# Side-chain swaps in a nanobody against a Thalassomonas DUF5666 protein

The surface covered by the binder was a face of β-strands, bordered by loops and helical segments, on a DUF5666 domain-containing protein from Thalassomonas. All structures and effects described here were computed, and none was confirmed by experiment.

Target sequence, possibly one domain of the protein: MLCAISLSSAAMAGSYQYGKVSELITEGDRVTFQLDTANGVDIRDESCNGATLNFVIDFNSKATAQIMYQTALESKRDGINIGVNGAGNCGPGGEFEQVDTIAR

Starting nanobody (VHH): QWQLVESGGGLVQAGGSLRLSCTASGFTVSSVNMGWYRQTAGNEREWVALILPSGKAGYADSVKGRFTISRDNAKNTVYLQMNSLKPEDTAVYYCTAMLYDTPTGRYEIYWGQGTPVTVSS

Co-folded model of the target and the binder:
Amino acid sequence: MLCAISLSSAAMAGSYQYGKVSELITEGDRVTFQLDTANGVDIRDESCNGATLNFVIDFNSKATAQIMYQTALESKRDGINIGVNGAGNCGPGGEFEQVDTIAR
Amino acid sequence: QWQLVESGGGLVQAGGSLRLSCTASGFTVSSVNMGWYRQTAGNEREWVALILPSGKAGYADSVKGRFTISRDNAKNTVYLQMNSLKPEDTAVYYCTAMLYDTPTGRYEIYWGQGTPVTVSS
């Protein structure tokens, strides 16, 4: 196995999805959500995702968590498409991919 | 101040090919998500293709096997090679980029002005 020595970079970003938030759950110090990508983009990274991809915003680890949450909530409420880059690793509990970036 | 300039659209007969170009200024195409969407009259914009900074590409099912997205970093340009074109591929094609917007403090999806493609039967 060859591991490149890597600096943190956008080139190592995880999954990318573009779509509308279909499920959004606030729970303790985190928010999790799922995108409906039937008419959007679904490019999955295998490092932290089973058959159902959910993203997690960890409010303890991201200075921009509130802005990310607001963007996801707008999508859920208003039916707007958003783009989500995953970080390529799992959040606490190991089951959901951490959000790196959200764009509308 | 970013700019996306699409070109290469036009009229083509079914079965033909076109290559769309999107030249960017103000940012580097290899550093952001770049993509193509299309829109027909009376419909929402439909995703066509996306290329990530890693070089990983994704395609809508309706174009898979016929369209190829690529980039030329030296020219700061993204291409959409469209082969085996069908009348249902008729649309305005938009280049997109996912860019950080300093005033809002968040990433936004920016759109070019579009290049029309007409595929005649």

Numbering is sequential along each chain and follows no antibody scheme. Every swap was made in the binder, and each mutant was compared with the parent sequence, the best design at that point.

## M98→F

The predicted effect of M98→F, in CDR3, was negative. Neither the starting nanobody nor this mutant could be placed reliably on the target, so contacts could not explain the result.

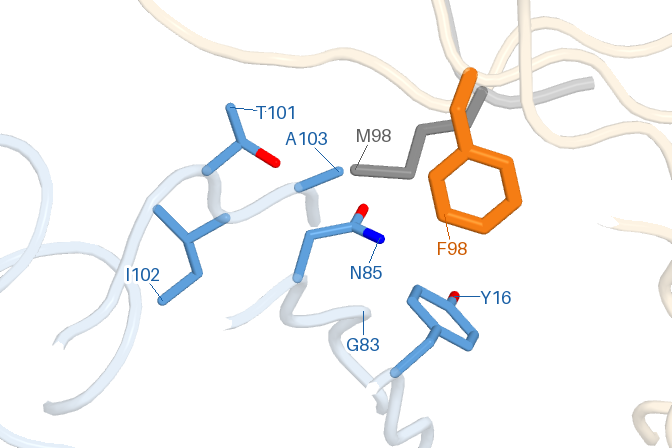
M98→F near target Y16, G83 and T101–A103, with the old side chain gray, the new one orange and target residues blue. The close-ups each come from a single predicted structure, whose polar contacts are dashed; the text counts only contacts that most of the models share.

## Y107→R

The CDR3 mutant Y107→R underperformed in silico. A positive charge replaced an aromatic ring, but the binding mode remained uncertain and offered no structural explanation.

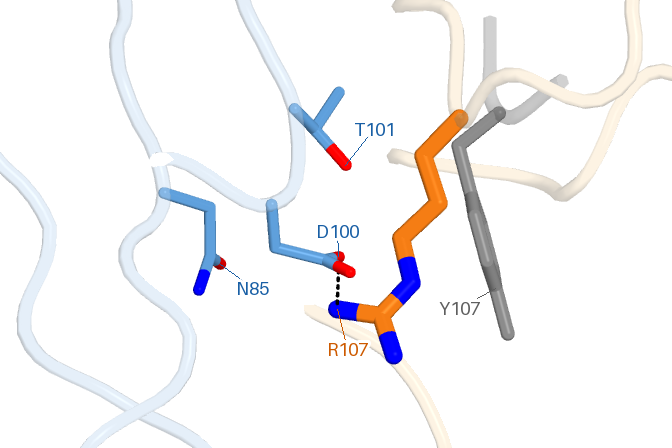
Y107→R near target N85, D100 and T101, with the old binder laid onto the new pose.

## S54→N

S54→N, in CDR2, left predicted binding essentially unchanged. Exchanging one small polar side chain for another did not settle the pose, and the starting design remained the parent sequence.

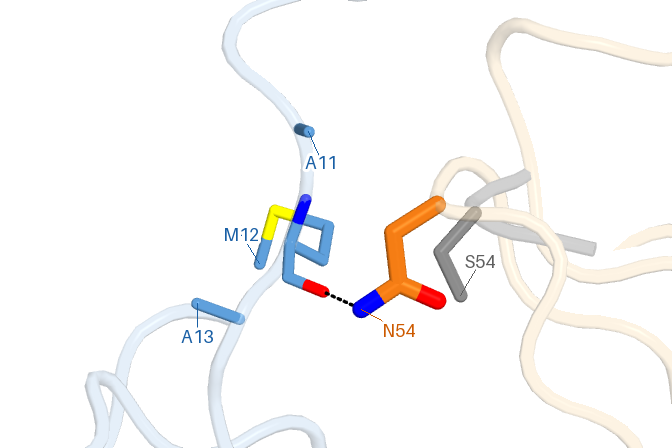
S54→N beside target A11, M12 and A13.

## L50→V

With L50→V in CDR2, predicted binding was improved. The nanobody now adopted a well-defined pose, in which its V50 lay against target Y16. The shorter, β-branched side chain may have let the binder sit closer to the strands, although there were no reliable leucine contacts for comparison. This swap was carried forward.

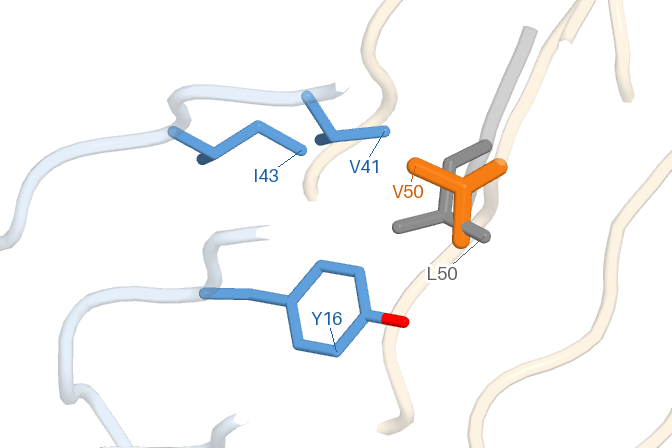
L50→V with target Y16, V41 and I43.

## A57→T

The predicted effect of A57→T, in CDR2, was roughly neutral. Alanine and threonine both only grazed target I43, suggesting that the added methyl and hydroxyl groups had little to engage. The parent sequence kept alanine.

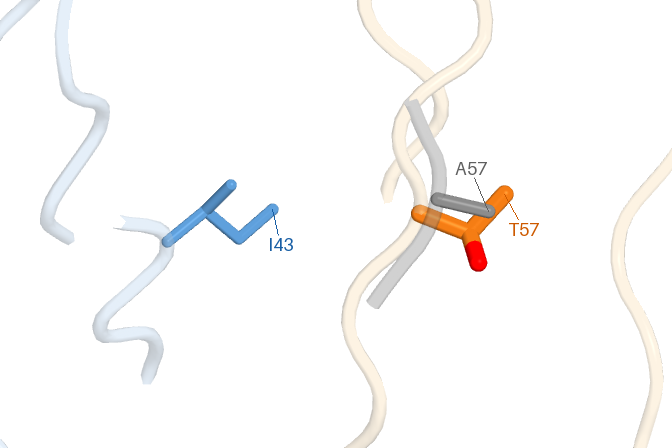
A57→T beside target I43.

## N33→W and Y107→L

Combining N33→W in CDR1 with Y107→L in CDR3 sharply reduced predicted binding. In the parent sequence, N33 rested on target Y16 and hydrogen-bonded to target N85, while binder Y107 covered target T101 and A103. The mutant had no dependable pose. Tryptophan may have crowded a compact polar site, or leucine may have replaced the ring poorly; the two effects were not separated.

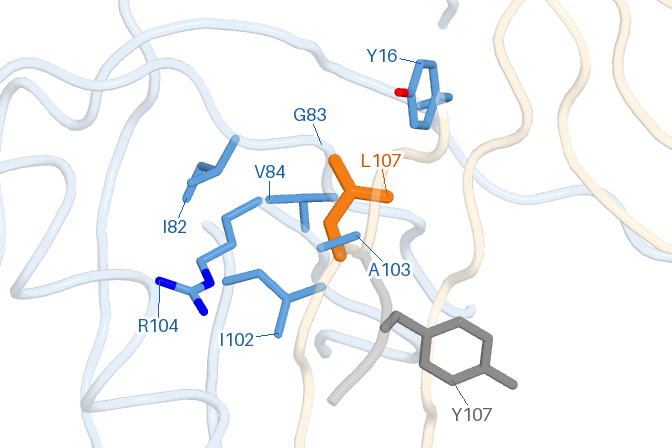
Y107→L near target I102, A103 and R104, with the mutant laid onto the earlier design's pose.

## M98→F in the V50 background

Made again with V50 present, M98→F had a strongly positive predicted effect. Methionine had contacted target T101, I102 and A103. Phenylalanine kept these partners and also reached target Y16 and G83, plausibly because a flat ring could fill the space over a glycine and beside a tyrosine. The swap joined the parent sequence. Its opposite effect in the starting design suggested that the ring helped only once the binder was suitably seated.

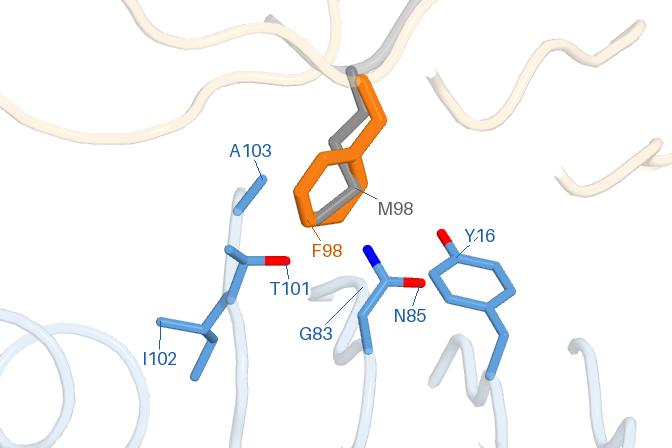
M98→F among target Y16, G83, N85 and T101–A103.

## S54→D and K56→R

The CDR2 double mutant S54→D, K56→R outperformed the parent sequence in silico. Binder position 54 stayed peripheral, brushing target A10 as serine and target M12 and A13 as aspartate. Binder K56 had leaned on target I43 and hydrogen-bonded to the backbone of target R44. Arginine retained both interactions and added hydrogen bonds to the target backbone at A13 and G14. Its guanidinium group, which donates in several directions, offered a plausible explanation, though neither swap was tested alone. Both were carried forward.

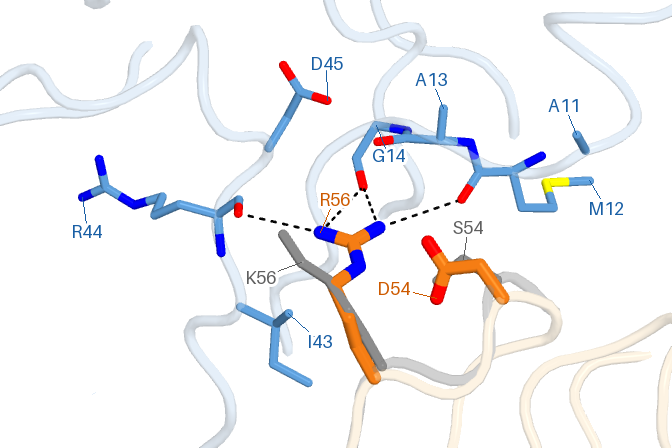
S54→D and K56→R with target M12, A13, G14, I43 and R44.

## Y107→M

Predicted binding was greatly reduced by Y107→M. Tyrosine had lain across target T101 and A103, whereas the methionine mutant could not be positioned with confidence. This single swap suggested that a flexible hydrophobic chain was no substitute for the broad, rigid tyrosine side chain.

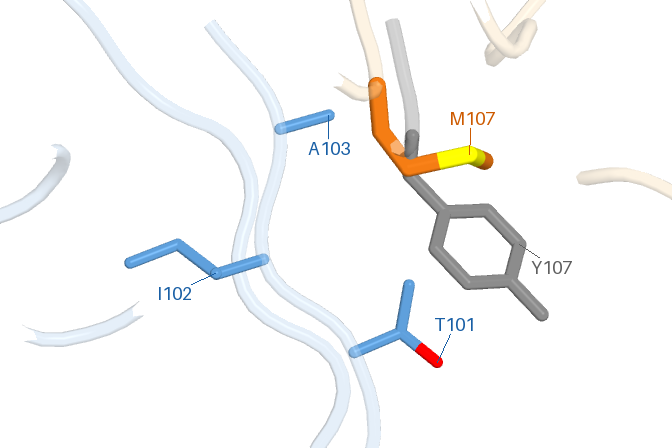
Y107→M with target T101, I102 and A103.

## F98→M

The reversion F98→M underperformed by a wide margin in silico. Methionine still met target T101, I102 and A103 but no longer reached Y16 or G83 on the target. This supported the inference that phenylalanine contributed by spanning both groups of residues.

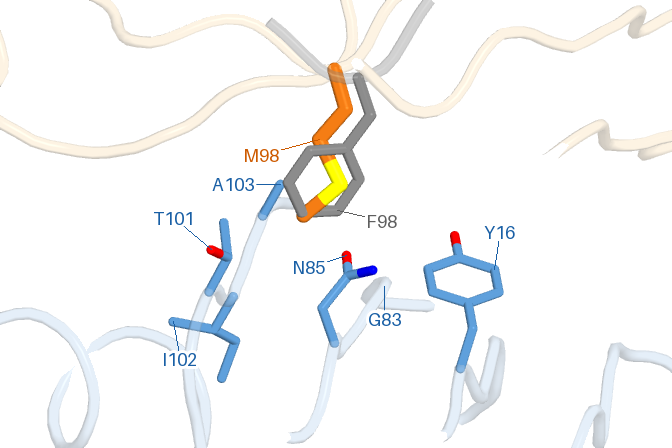
F98→M among target Y16, G83 and T101–A103.

## R106→Y and Y107→F

Together, the CDR3 swaps R106→Y and Y107→F had a strongly negative predicted effect. Binder R106 had touched target I67 and formed a salt bridge with target E74; tyrosine preserved only the I67 contact. Binder F107, like the tyrosine it replaced, covered target T101 and A103. The pose shifted, however, separating binder N33 from target Y16 and binder F98 from target T101 and I102. The lost charge was a likely contributor, and the role of the hydroxyl at 107 remained unresolved.

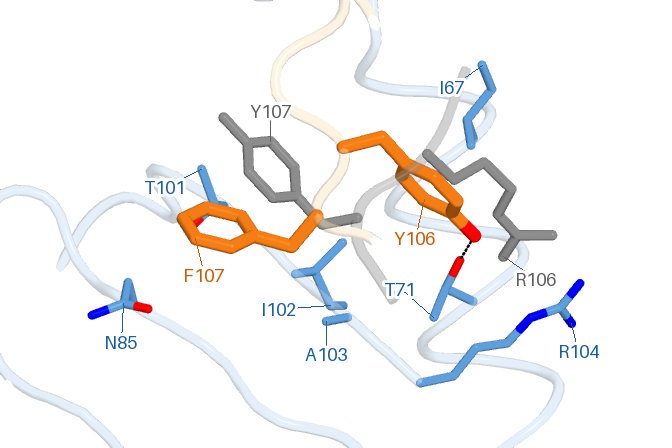
R106→Y and Y107→F with target I67, T71 and T101–R104.

## F98→T

F98→T reduced predicted binding. Where phenylalanine had bridged target Y16, G83 and T101–A103, threonine made only glancing contact with A103. It was probably too short to fill this part of the interface.

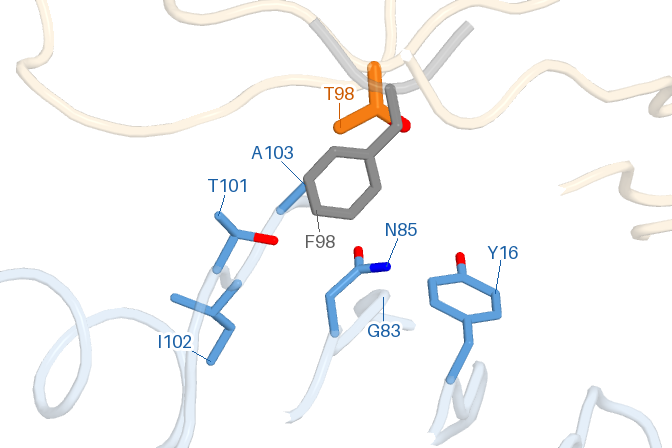
F98→T near target Y16, G83 and T101–A103.

## F98→Y and E108→D

The mutant carrying F98→Y and E108→D, both in CDR3, underperformed severely in silico. Binder Y98 stayed against target Y16, G83 and A103 and hydrogen-bonded to Y16, but gave up target T101 and I102. Either acidic residue at 108 only skimmed target A103 and R104. Elsewhere, target Y18 gained a hydrogen bond from binder Y37 but lost its packing with binder I109, and binder V50 came against target Y16. The hydroxyl may have pushed the ring off its seat, although a cost from E108→D could not be excluded. Extra hydrogen bonds did not ensure a better prediction.

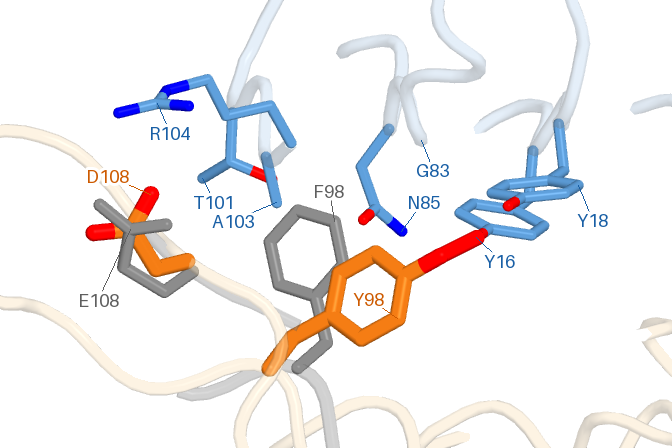
F98→Y and E108→D with target Y16, Y18, G83, A103 and R104.

## F98→S and Y107→N

Predicted binding was much reduced when F98→S was paired with Y107→N. Of the broad phenylalanine footprint, serine retained only a marginal contact with target A103. Binder N107 kept target A103, lost target T101 and formed a main-chain hydrogen bond with target I102. Binder Y37 also gained a hydrogen bond to target Y18, and binder R106 reached target T71. These additions apparently could not offset the removal of two aromatic rings.

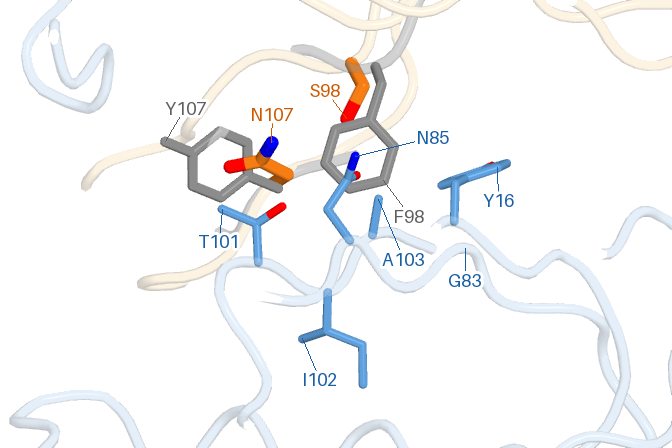
F98→S and Y107→N with target Y16, G83 and T101–A103.

## R106→Y

On its own, R106→Y had a large negative predicted effect. Tyrosine kept the contact with target I67 and packed against target R104, whose positive charge had been close to that of the binder's arginine. However, the salt bridge to target E74 disappeared, as did the packing of binder I109 on target R104. Pairing with the helix glutamate thus seemed to matter more than relieving the repulsion.

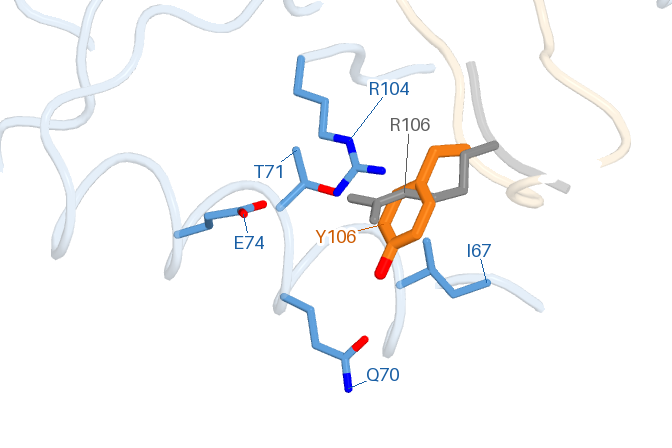
R106→Y with target I67, T71, E74 and R104.

## D54→W

The CDR2 mutant D54→W strongly underperformed the parent sequence in silico. Aspartate had hardly met target M12 and A13, whereas tryptophan pressed against both and against target G14. Binder V50 traded target V41 for Y16, and binder E108 gained packing on target R104. Meanwhile, binder R56 lost its hydrogen bond to target G14, and binder F98 lost target T101. The bulky indole appeared to make its contacts at the expense of more useful ones.

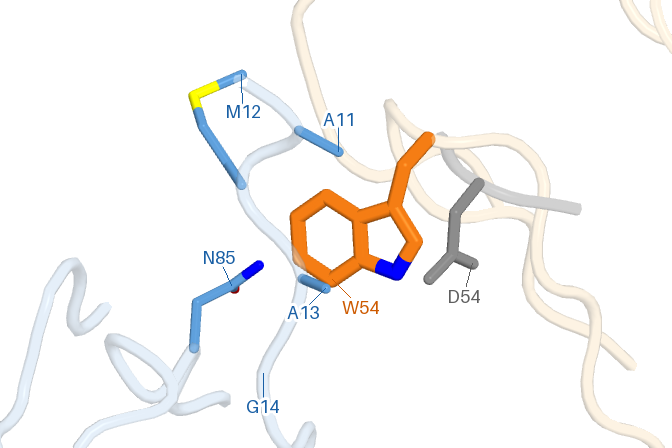
D54→W beside target A11–G14 and N85.

## R56→T

R56→T, in CDR2, reduced predicted binding steeply. Arginine had tied together the target backbone at A13, G14 and R44 while resting on target I43; with threonine, no reliable pose emerged. The short side chain presumably lacked the reach and the donors to link these loops.

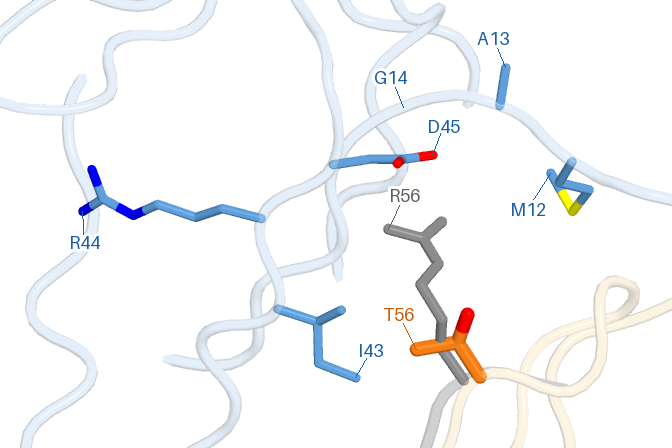
R56→T with target A13, G14, I43 and R44.

## N33→M and R106→G

The predicted effect of N33→M with R106→G was strongly negative. The swaps removed the amide that bonded to target N85 beside target Y16, along with the arginine that engaged target I67 and E74. Glycine may also have loosened CDR3. The mutant's placement was uncertain, and the loss could not be assigned to either swap.

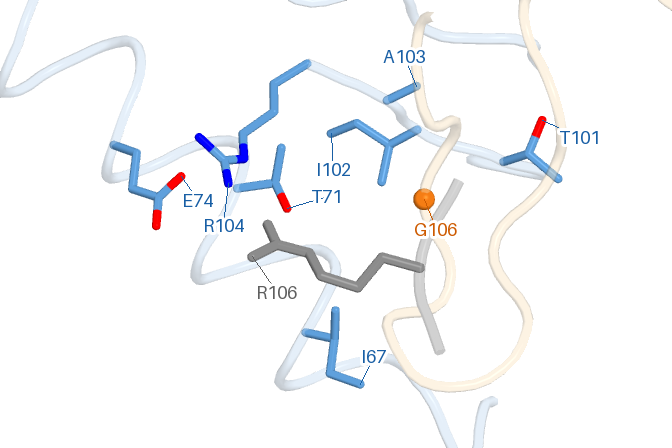
R106→G near target I67, E74 and R104, with the mutant laid onto the earlier design's pose.

## F98→M and Y107→I

With F98→M and Y107→I, the nanobody underperformed heavily in silico. In a shifted pose, binder M98 touched target Y16 and A103 but missed G83, T101 and I102. Binder I107 kept the tyrosine's partners, adding target I102 and a main-chain hydrogen bond to target R104. Binder D54 settled against target A13, while binder V50 left target V41. Aliphatic side chains could still make contacts here, but seemingly did not hold the arrangement that the two rings had supported.

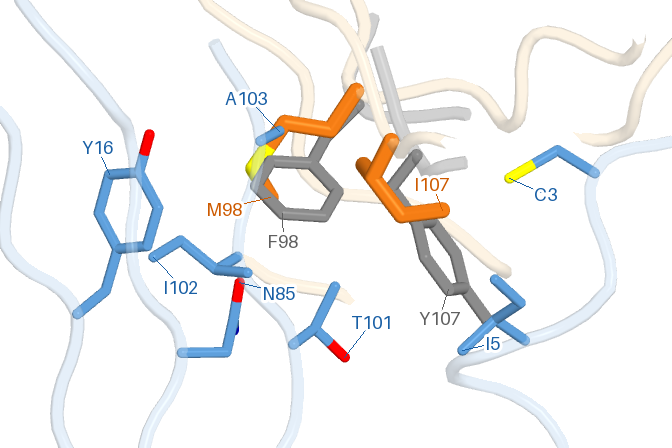
F98→M and Y107→I with target Y16, N85 and T101–A103.

## The design carrying L50→V, S54→D, K56→R and M98→F

The best design overall combined these four swaps. It far outperformed the starting nanobody in silico, and its interface was predicted with confidence.

Final sequence: QWQLVESGGGLVQAGGSLRLSCTASGFTVSSVNMGWYRQTAGNEREWVAVILPDGRAGYADSVKGRFTISRDNAKNTVYLQMNSLKPEDTAVYYCTAFLYDTPTGRYEIYWGQGTPVTVSS

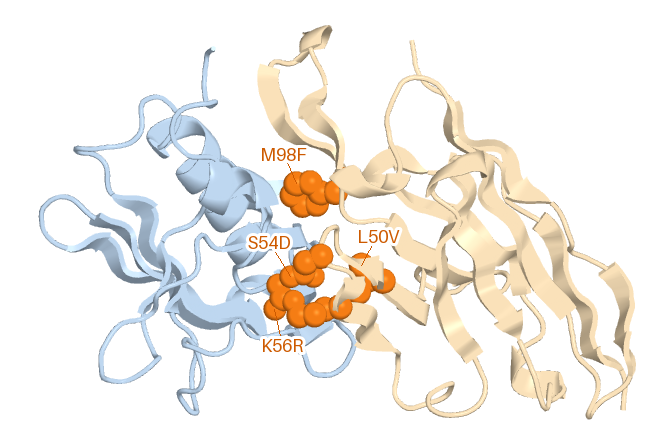
The whole final complex, with the target pale blue, the binder pale orange and side chains that differ from the start as orange spheres.

On the target's strands, the predictions favored aromatic binder residues: phenylalanine at 98, spanning target Y16, G83 and T101–A103, and tyrosine at 107, over target T101 and A103. Valine was preferred to leucine at binder position 50, where it finally rested on target V41. At the borders, they favored arginine at 56 to bond with the target's loop backbones and arginine at 106 to pair with target E74.

Binder N33 supplied a hydrogen bond to target N85, although it was never varied alone. Several untested binder residues completed the modelled interface: Y37, W47 and I109 around target Y18, L52 against target Y16 and I43, and E44 in a salt bridge with target K20.

Once the pose was established, the predictions disfavored replacing the rings at binder positions 98 and 107 with small or aliphatic side chains, giving up either arginine, or placing a residue as bulky as tryptophan at 54. New contacts generally did not compensate for disturbing the aromatic packing or the arginine anchors.